# Substitutions at the interface between a nanobody and EspD

The starting design was a 113-residue nanobody lying against a largely helical face of EspD, an ESX-1 secretion-associated protein from Actinomycetota. All structures and outcomes here were computed by a prediction model, not measured, and may not reflect real binding.

EspD target: MSDLGQQVGDVSVPESTEEFYAREFTVFNPAGSVGVTCNGRGQISALMLEPEALTNDETLAEEIVAIAGLARAKQRMELRLFTLLSAEAQGRNPDPIDRFCRRTQKLPTPEEYQDMESAEFARRYPA

Starting binder: DVQLVESGGGLVQPGGSLRLSCAASESISPYSYMAWYRQGPGEQRELVAVIFGDGVLYYADSVKGRFTISRDNAKNMVYLLMSNLRPEDTAVYYCNRLFEDPWGQGTQVTVSS

A model of the two together, with the target as the first chain:
């Protein structure tokens, strides 16, 4: 299934809400040992743990929650982009739609998501 | 704080080619979708092409098969290769992160018949 920009080569935007709902958005901790997937409906749908993640069990639950929060934020970022690209494809003006996305639904832009990810990683994984 | 500067526009005959460049002042976020837009005389700004990573996501119907968006992350560059240009491609072309503000000055492309 095509998604917004995770594929090598020629990809396309989802053409329908159902295609978007089927997309998956995965975030890993910097070590790659904890991964959480959020589907296009905003539901956490998978947890991936490498054995090395199990050696630090006092903080693991908090880490999973943090990574899950980022996966949900990433899905919300992509929901905004899907919504706006769909509007463009239908010949609608995306500006008022984006104001609703950003101000009412609080969907993050890519820069806002990057800031959230960076802040969370800096707080949890100091150098 | 990332600045994007468009260049490579000019006067070209119908059927000609141009390559537009978009130079970023620093590395572009890995989460950013990059886009070319254009605005013809008296027209509203139109989305032309979108790329994420090295995957092309969108071309406007009016440019499919003639325009190619590409990206060189090592050089912080986004390109638009325009082939088989037509008078209706005359516009100011803008590079930006998809659906973001603010806009640069753009680069003028004029296709004279």
């Amino acid at each position: 299934m095509s998604d917004l920009g995770q594929q090598v080569g020629d990809v396309s935007v989802p053409e329908s809400t159902e295609e978007f709902y089927a997309r998956e958005f995965t975030v890993f901790n910097p070590a790659g040992s904890v991964g959480v997937t959020c589907n296009g409906r905003g539901q956490i749908s998978a947890l991936m743990l490498e054995p090395e993640a199990l050696t630090n069990d006092e903080t693991l639950a908090e880490e999973i929650v943090a990574i899950a929060g980022l996966a949900r934020a990433k899905q919300r970022m992509e929901l905004r982009l899907f919504t706006l690209l769909s509007a463009e494809a239908q010949g609608r003006n995306p500006d008022p739609i984006d104001r609703f996305c950003r101000r009412t639904q609080k969907l993050p832009t890519p820069e806002e998501y990057q800031d959230m990810e960076s802040a969370e990683f800096a707080r949890r994984y100091p150098a | 704080d990332v600045q994007l500067v468009e260049s490579g526009g000019g006067l070209v005959q119908p059927g000609g080619s141009l390559r537009l460049s978009c130079a970023a002042s620093e590395s572009i976020s890995p989460y950013s979708y990059m886009a070319w837009y254009r605005q013809g005389p008296g027209e509203q700004r139109e989305l032309v092409a979108v790329i994420f990573g090295d995957g092309v996501l969108y071309y406007a119907d009016s440019v499919k098969g003639r325009f190619t968006i590409s990206r060189d992350n090592a050089k912080n560059m986004v390109y638009l290769l325009m082939s088989n240009l037509r008078p209706e491609d005359t516009a100011v072309y803008y590079c930006n992160r998809l659906f973001e503000d603010p806009w640069g000055q753009g680069t003028q492309v004029t296709v004279s018949s």

Numbering is sequential along each chain, without an antibody scheme. In CDR1, the binder's Y31 lay against the target's K74, M77, Y113, Q114 and E117, while Y33 met E78 and L81. In CDR3, L98 and F99 covered the target's surface around L84 and L85. L57 of CDR2 reached the target's V11, and framework L47 rested on its E88.

Each mutant was made from, and compared with, the best design so far, called the incumbent. Substituted positions always belong to the binder, and the residues they touch to the target.

## 1. Positions 98 and 99

The first mutant combined L to V at position 98 with F to S at position 99. L98 had rested on L85; F99 had contacted L84, L85, E88 and P94, its backbone hydrogen-bonding to R80. Predicted binding favored the incumbent by a wide margin. No reliable pose emerged, plausibly because two smaller side chains left the target's leucines uncovered.

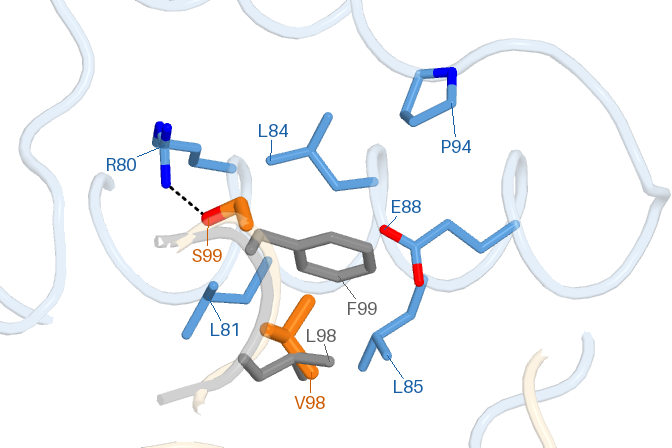
F to S at position 99 and L to V at 98 near target R80, L84, L85 and E88, with old side chains gray, new ones orange and target residues blue. These views use one predicted model apiece and draw its polar contacts as dashes; the text goes by what most predictions agree on, which may be fewer bonds.

## 2. Positions 29, 33 and 97

The substitutions were S to D at position 29, Y to R at 33 and R to N at 97. S29 had hydrogen-bonded to Q114 and Y33 to E78, while R97 had formed a salt bridge with E111. With these present, the predicted hold loosened greatly. The model could not place the binder confidently, perhaps because several polar pairings were disturbed together.

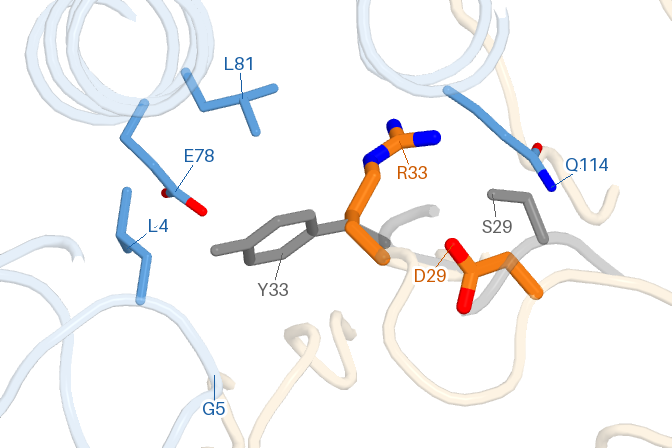
Y to R at position 33 and S to D at 29, overlaid on the earlier pose, with target E78, L81 and Q114.

## 3. Positions 32, 52 and 56

This mutant carried S to T at position 32, F to M at 52 and V to I at 56. S32 had grazed P110, V56 had brushed D10 and V11, and F52 had lacked a stable partner. Introducing them gave much looser predicted binding. The pose was uncertain, which such faint original contacts do not explain.

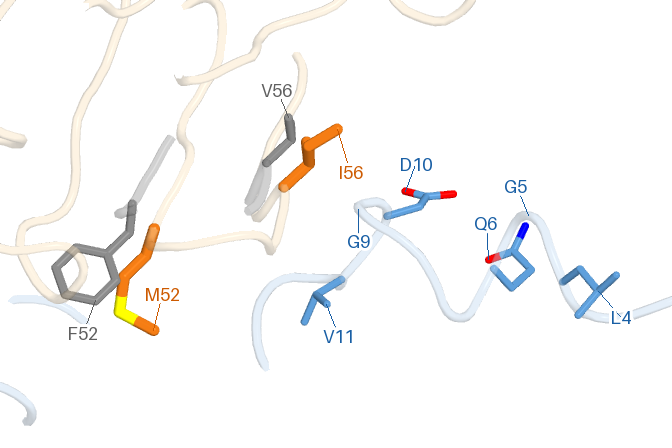
V to I at position 56 and F to M at 52, with target G9, D10 and V11.

## 4. Positions 31 and 98

Y to I at position 31 accompanied L to I at 98. Y31 had filled the site around M77 and Y113 and hydrogen-bonded to E117; L98 had touched L85. The modelled interface was far worse than the incumbent's. No dependable pose remained, possibly because isoleucine offers neither tyrosine's broad ring nor its hydroxyl.

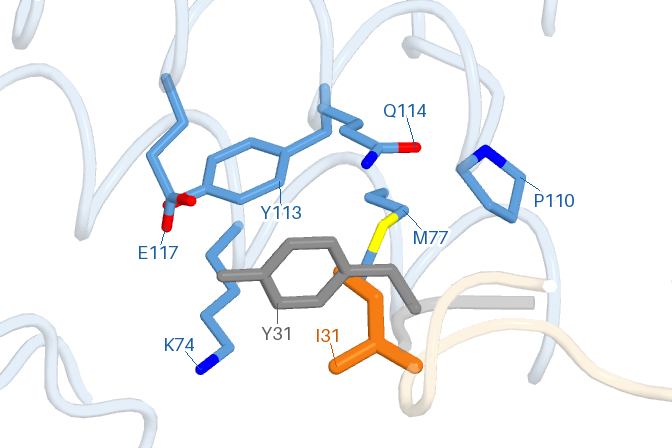
Y to I at position 31, overlaid on the earlier pose, with target K74, M77, Y113 and E117.

## 5. Positions 33 and 98

Y to R at position 33 was paired with L to P at 98. Y33 had contacted E78 and L81, and L98 had met L85. Predicted engagement waned sharply. The binder found no convincing placement: arginine may cover L81 poorly, or proline may distort CDR3.

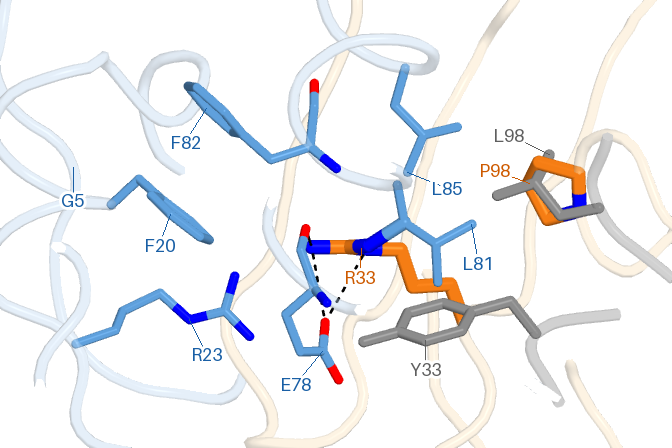
Y to R at position 33 and L to P at 98, with target E78, L81 and L85.

## 6. Positions 52 and 99

The substitutions were F to M at position 52, which had no lasting contact, and F to Y at 99, whose ring lay on L84, L85, E88 and P94. In predicted binding, the advantage went to the mutant, which became the incumbent.

Y99 kept the bond to R80 and the nonpolar packing, adding hydrogen bonds to E88 and the backbone of L84. M52 only grazed E78, while the binder's E100 gained contact with P110 and a bond to the backbone of E111. Tyrosine plausibly suited a greasy patch with polar edges, although neither substitution was tested alone.

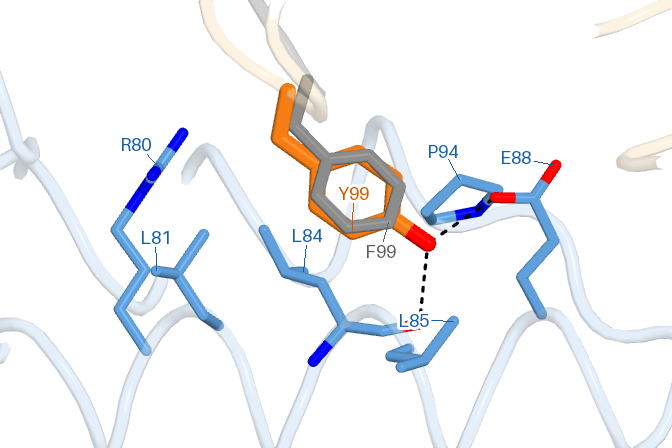
F to Y at position 99, with target R80, L84, L85, E88 and P94.

## 7. Positions 32 and 57

S to L at position 32 came with L to T at 57. The old residues had lightly touched P110 and V11, respectively. With both present, the modelled grip slackened greatly. L32 found no stable partner and T57 skimmed V13. The binder shifted and its Y31 lost M77 and Q114, a likely source of the decline.

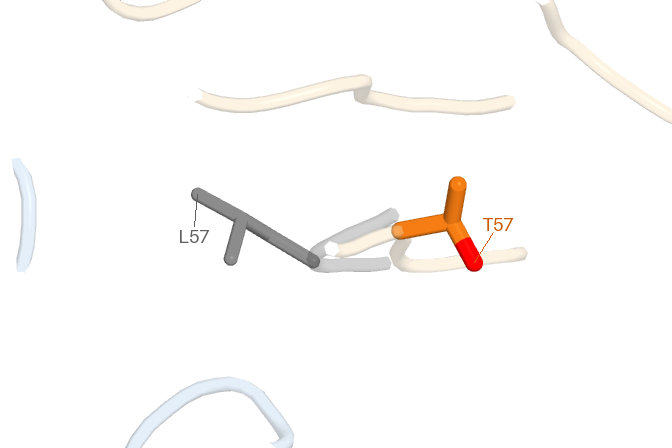
L to T at position 57, with the old binder overlaid on the new pose and no target residue near enough to draw.

## 8. Positions 32 and 56

This mutant combined S to I at position 32, which had grazed P110, with V to T at 56, whose backbone had bonded to Q7. Introducing the pair gave much weaker predicted binding. I32 packed against P110 and T56 against V11, but the pose moved, separating the binder's Y31 from Q114 and its E100 from P110. The new contacts apparently failed to repay that displacement.

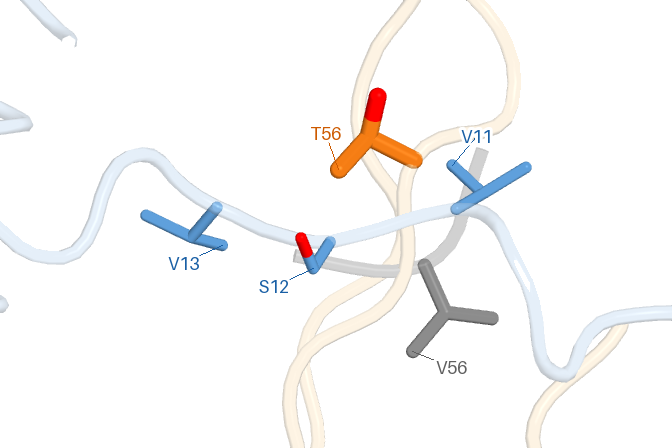
V to T at position 56, with the old binder overlaid on the new pose, beside target V11, S12 and V13.

## 9. Positions 30 and 59

P to L at position 30 accompanied Y to F at 59. P30 had brushed Q114, and Y59 had shared a backbone hydrogen bond with V11. The predicted interface was about equal to that of the incumbent, which was retained. In a shifted pose, L30 had no regular partner and F59 rested on Q7, suggesting some tolerance at these positions.

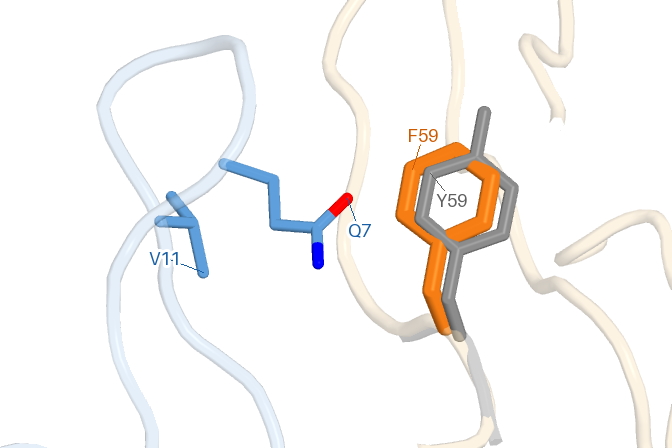
Y to F at position 59, with target Q7 and V11.

## 10. Positions 52, 99 and 100

The substitutions were M to K at position 52, Y to F at 99 and E to G at 100. M52 had grazed E78, Y99 had bonded to R80, L84 and E88, and E100 had met P110 and the backbone of E111, close to that residue's like charge. Computed engagement fell steeply.

K52 formed a salt bridge with E78 but approached the positive R23. F99 kept only nonpolar packing, and G100 lost contact. Those losses may have outweighed the new contacts that the binder's S32 and R97 made with E111.

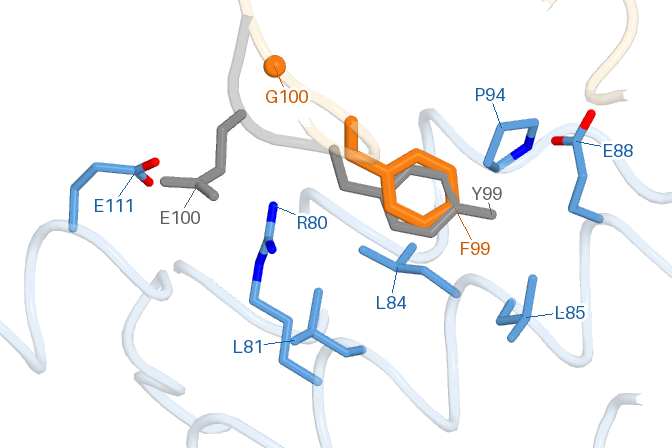
Y to F at position 99 and E to G at 100, with target L84, E88 and E111.

## 11. Positions 29, 57 and 99

This mutant carried S to L at position 29, L to T at 57 and Y to L at 99. S29 had bonded to Q114, L57 had skimmed V11, and Y99 had occupied the patch around L84. The incumbent held a large advantage in predicted binding. No trustworthy pose appeared, perhaps because leucine side chains cannot hydrogen-bond as serine and tyrosine do.

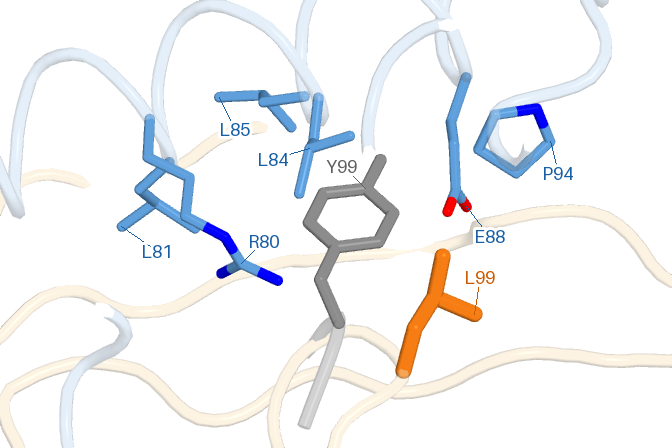
Y to L at position 99, with target L84, L85, E88 and P94.

## 12. Positions 31, 99 and 100

Y to F at positions 31 and 99 joined E to D at 100. The tyrosines had bonded to E117 and E88, respectively, and E100 to the backbone of E111. With all three present, the expected hold loosened drastically. The pose was unresolved; removing two hydroxyls while shortening the acid may have cost too many hydrogen bonds at once.

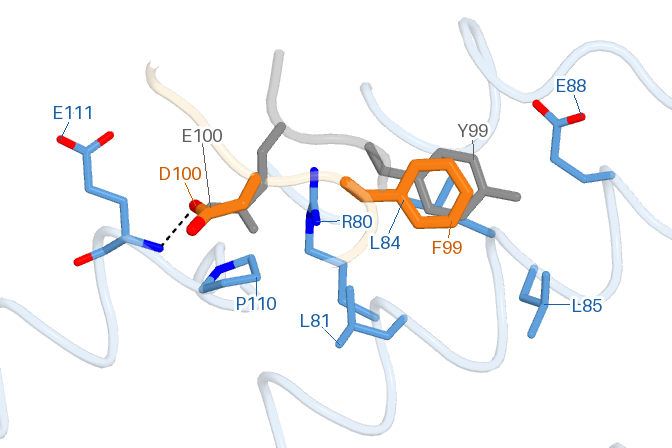
Y to F at position 99 and E to D at 100, with target E88, P110 and E111.

## 13. Positions 32, 33 and 59

The substitutions were S to R at position 32 and Y to F at 33 and 59. S32 had grazed P110, Y33 had bonded to E78, and Y59 had paired with the backbone of V11. Introducing them gave far looser modelled binding, without a credible pose. Since F59 had been tolerated in mutant 9, arginine's bulk or the lost hydroxyl at 33 seemed likelier causes.

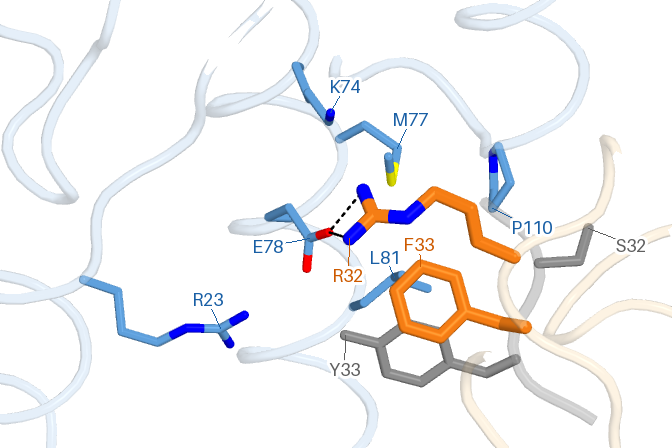
Y to F at position 33 and S to R at 32, with target E78, L81 and P110.

## 14. Positions 29 and 58

S to E at position 29 was paired with Y to L at 58. S29 had bonded to Q114, and Y58 had lain along S12, V13 and P14. The predicted interface was much poorer than the incumbent's. E29 merely brushed Q114, the binder's Y31 lost that partner, and L58 made no consistent contact. Two separate regions had apparently weakened together.

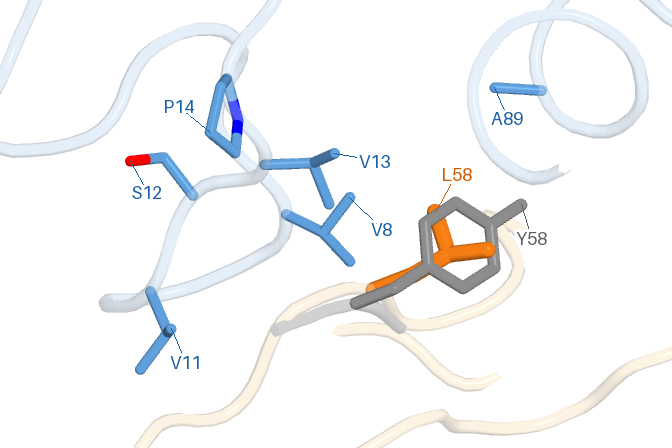
Y to L at position 58, with target S12, V13 and P14.

## 15. Positions 31 and 32

Y to L at position 31 came with S to T at 32. Y31 had spanned the site from K74 to E117, and S32 had skimmed P110. Predicted engagement dropped sharply. L31 only grazed K74 and T32 had no stable partner. As the binder moved, its Y58 reached E88 but its S29 lost the bond to Q114. Leucine probably could not fill the tyrosine's site.

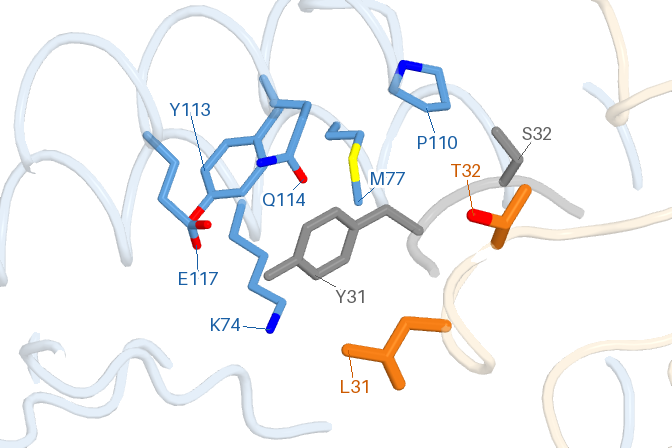
Y to L at position 31 and S to T at 32, with target K74, M77, Y113 and E117.

## 16. Positions 55 and 58

This mutant combined G to Y at position 55, which had brushed Q7, with Y to W at 58, which had covered S12, V13 and P14. Predicted binding strongly favored the incumbent. No secure pose was found, possibly because the added bulk crowded CDR2 or the loop needed glycine's flexibility.

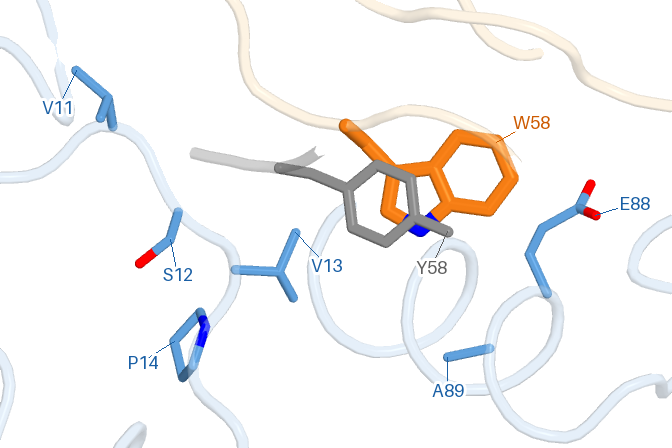
Y to W at position 58, with target S12, V13 and P14.

## 17. Positions 56, 57 and 98

The substitutions were V to M at position 56, L to K at 57 and L to Y at 98. The backbone of V56 had bonded to Q7, L57 had grazed V11, and L98 by now only skimmed L81 and L85. With these present, the predicted hold tightened, and the mutant became the incumbent.

Y98 packed against L84 and L85 and hydrogen-bonded to their backbones and to E88. The binder's Y99 ceded L85 and its bonds to L84 and E88, instead bonding to D95 and lying against D98. K57 met the acidic D10 and paired backbones with V11, which M56 brushed. Two rings probably covered more of the helical face than one, though the CDR2 changes may also have contributed.

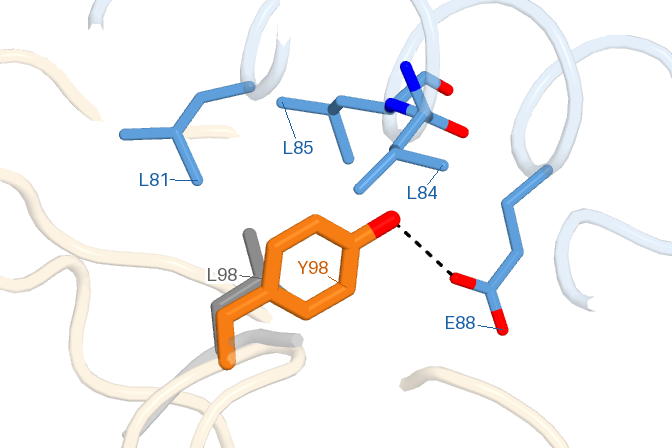
L to Y at position 98, with target L81, L84, L85 and E88.

## 18. Positions 57, 58 and 99

This mutant carried K to S at position 57, Y to W at 58 and Y to F at 99. K57 had met D10 and V11, Y58 had covered V13, L85 and A89, and Y99 had contacted R80, L84, P94, D95 and D98. Introducing them left predicted binding about steady, so the incumbent stayed.

S57 touched G9 and formed backbone bonds with V11 and V13, W58 kept the same partners, and F99 lost only the D95 bonds. The binder's Y98 added packing against E88. In this setting the hydroxyl at 99 seemed dispensable, or its loss was offset, and tryptophan could fit at 58.

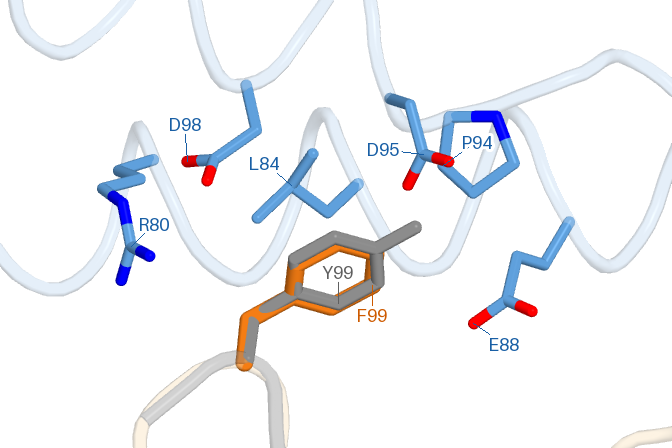
Y to F at position 99, with target R80, L84, P94, D95 and D98.

## 19. Positions 55 and 98

G to E at position 55 accompanied Y to H at 98. G55 had lacked a stable contact, while Y98 had engaged L84, L85 and E88. The modelled interface was far worse than the incumbent's. E55 paired backbones with V11 and the binder's M56 reached R23, but H98 kept only the E88 bond. Neighboring Y99 lost D98 and its bonds to R80 and the D95 backbone. The smaller, more polar ring probably covered the leucines poorly.

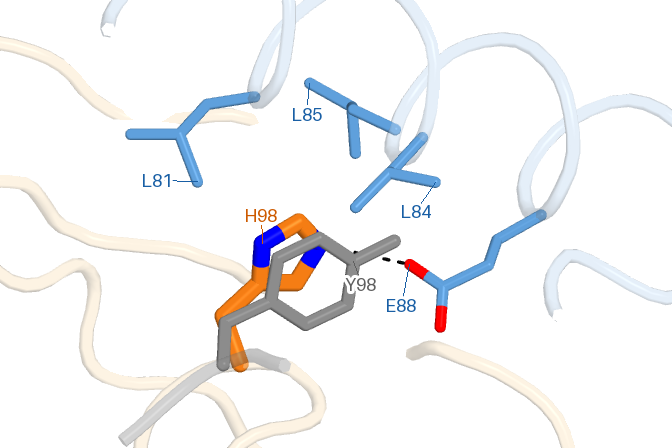
Y to H at position 98, with target L81, L84, L85 and E88.

## What the predictions favor against EspD

The best design was mutant 17, with a confidently modelled interface and far better predicted binding than the start. It carried F to M at position 52, V to M at 56, L to K at 57, L to Y at 98 and F to Y at 99.

Final binder: DVQLVESGGGLVQPGGSLRLSCAASESISPYSYMAWYRQGPGEQRELVAVIMGDGMKYYADSVKGRFTISRDNAKNMVYLLMSNLRPEDTAVYYCNRYYEDPWGQGTQVTVSS

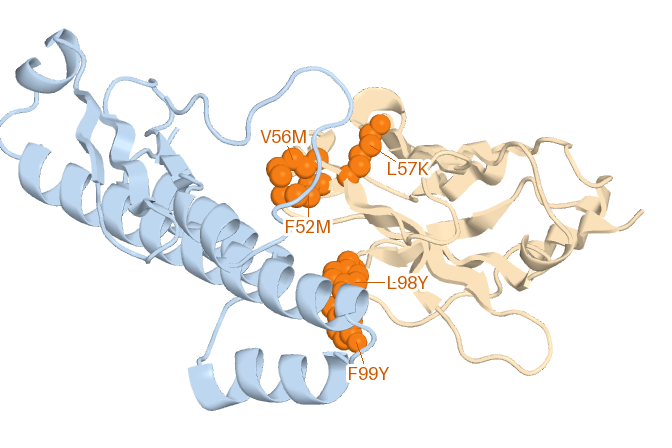
The final complex, with EspD pale blue, the binder pale orange and side chains that differ from the start as orange spheres.

Because substitutions always came in groups, preferences at single positions remain inferences. The predictions favor aromatic rings at binder positions 98 and 99, spread over the target's L84, L85 and P94. Tyrosine at 98 also satisfies E88 and nearby backbone groups, and beside it either tyrosine or phenylalanine can serve at 99. In CDR1 they favor tyrosine at 31 for the site around M77, Y113 and E117, tyrosine at 33 for E78 and L81, and serine at 29 for Q114. An aromatic residue at 58, backbone pairing between position 57 and the target's V11, and glutamate at 100 complete the interface.

The predictions discourage replacing these rings with smaller or aliphatic side chains, enlarging the binder's S32 or G55, and gaining a contact at the price of displacing its Y31.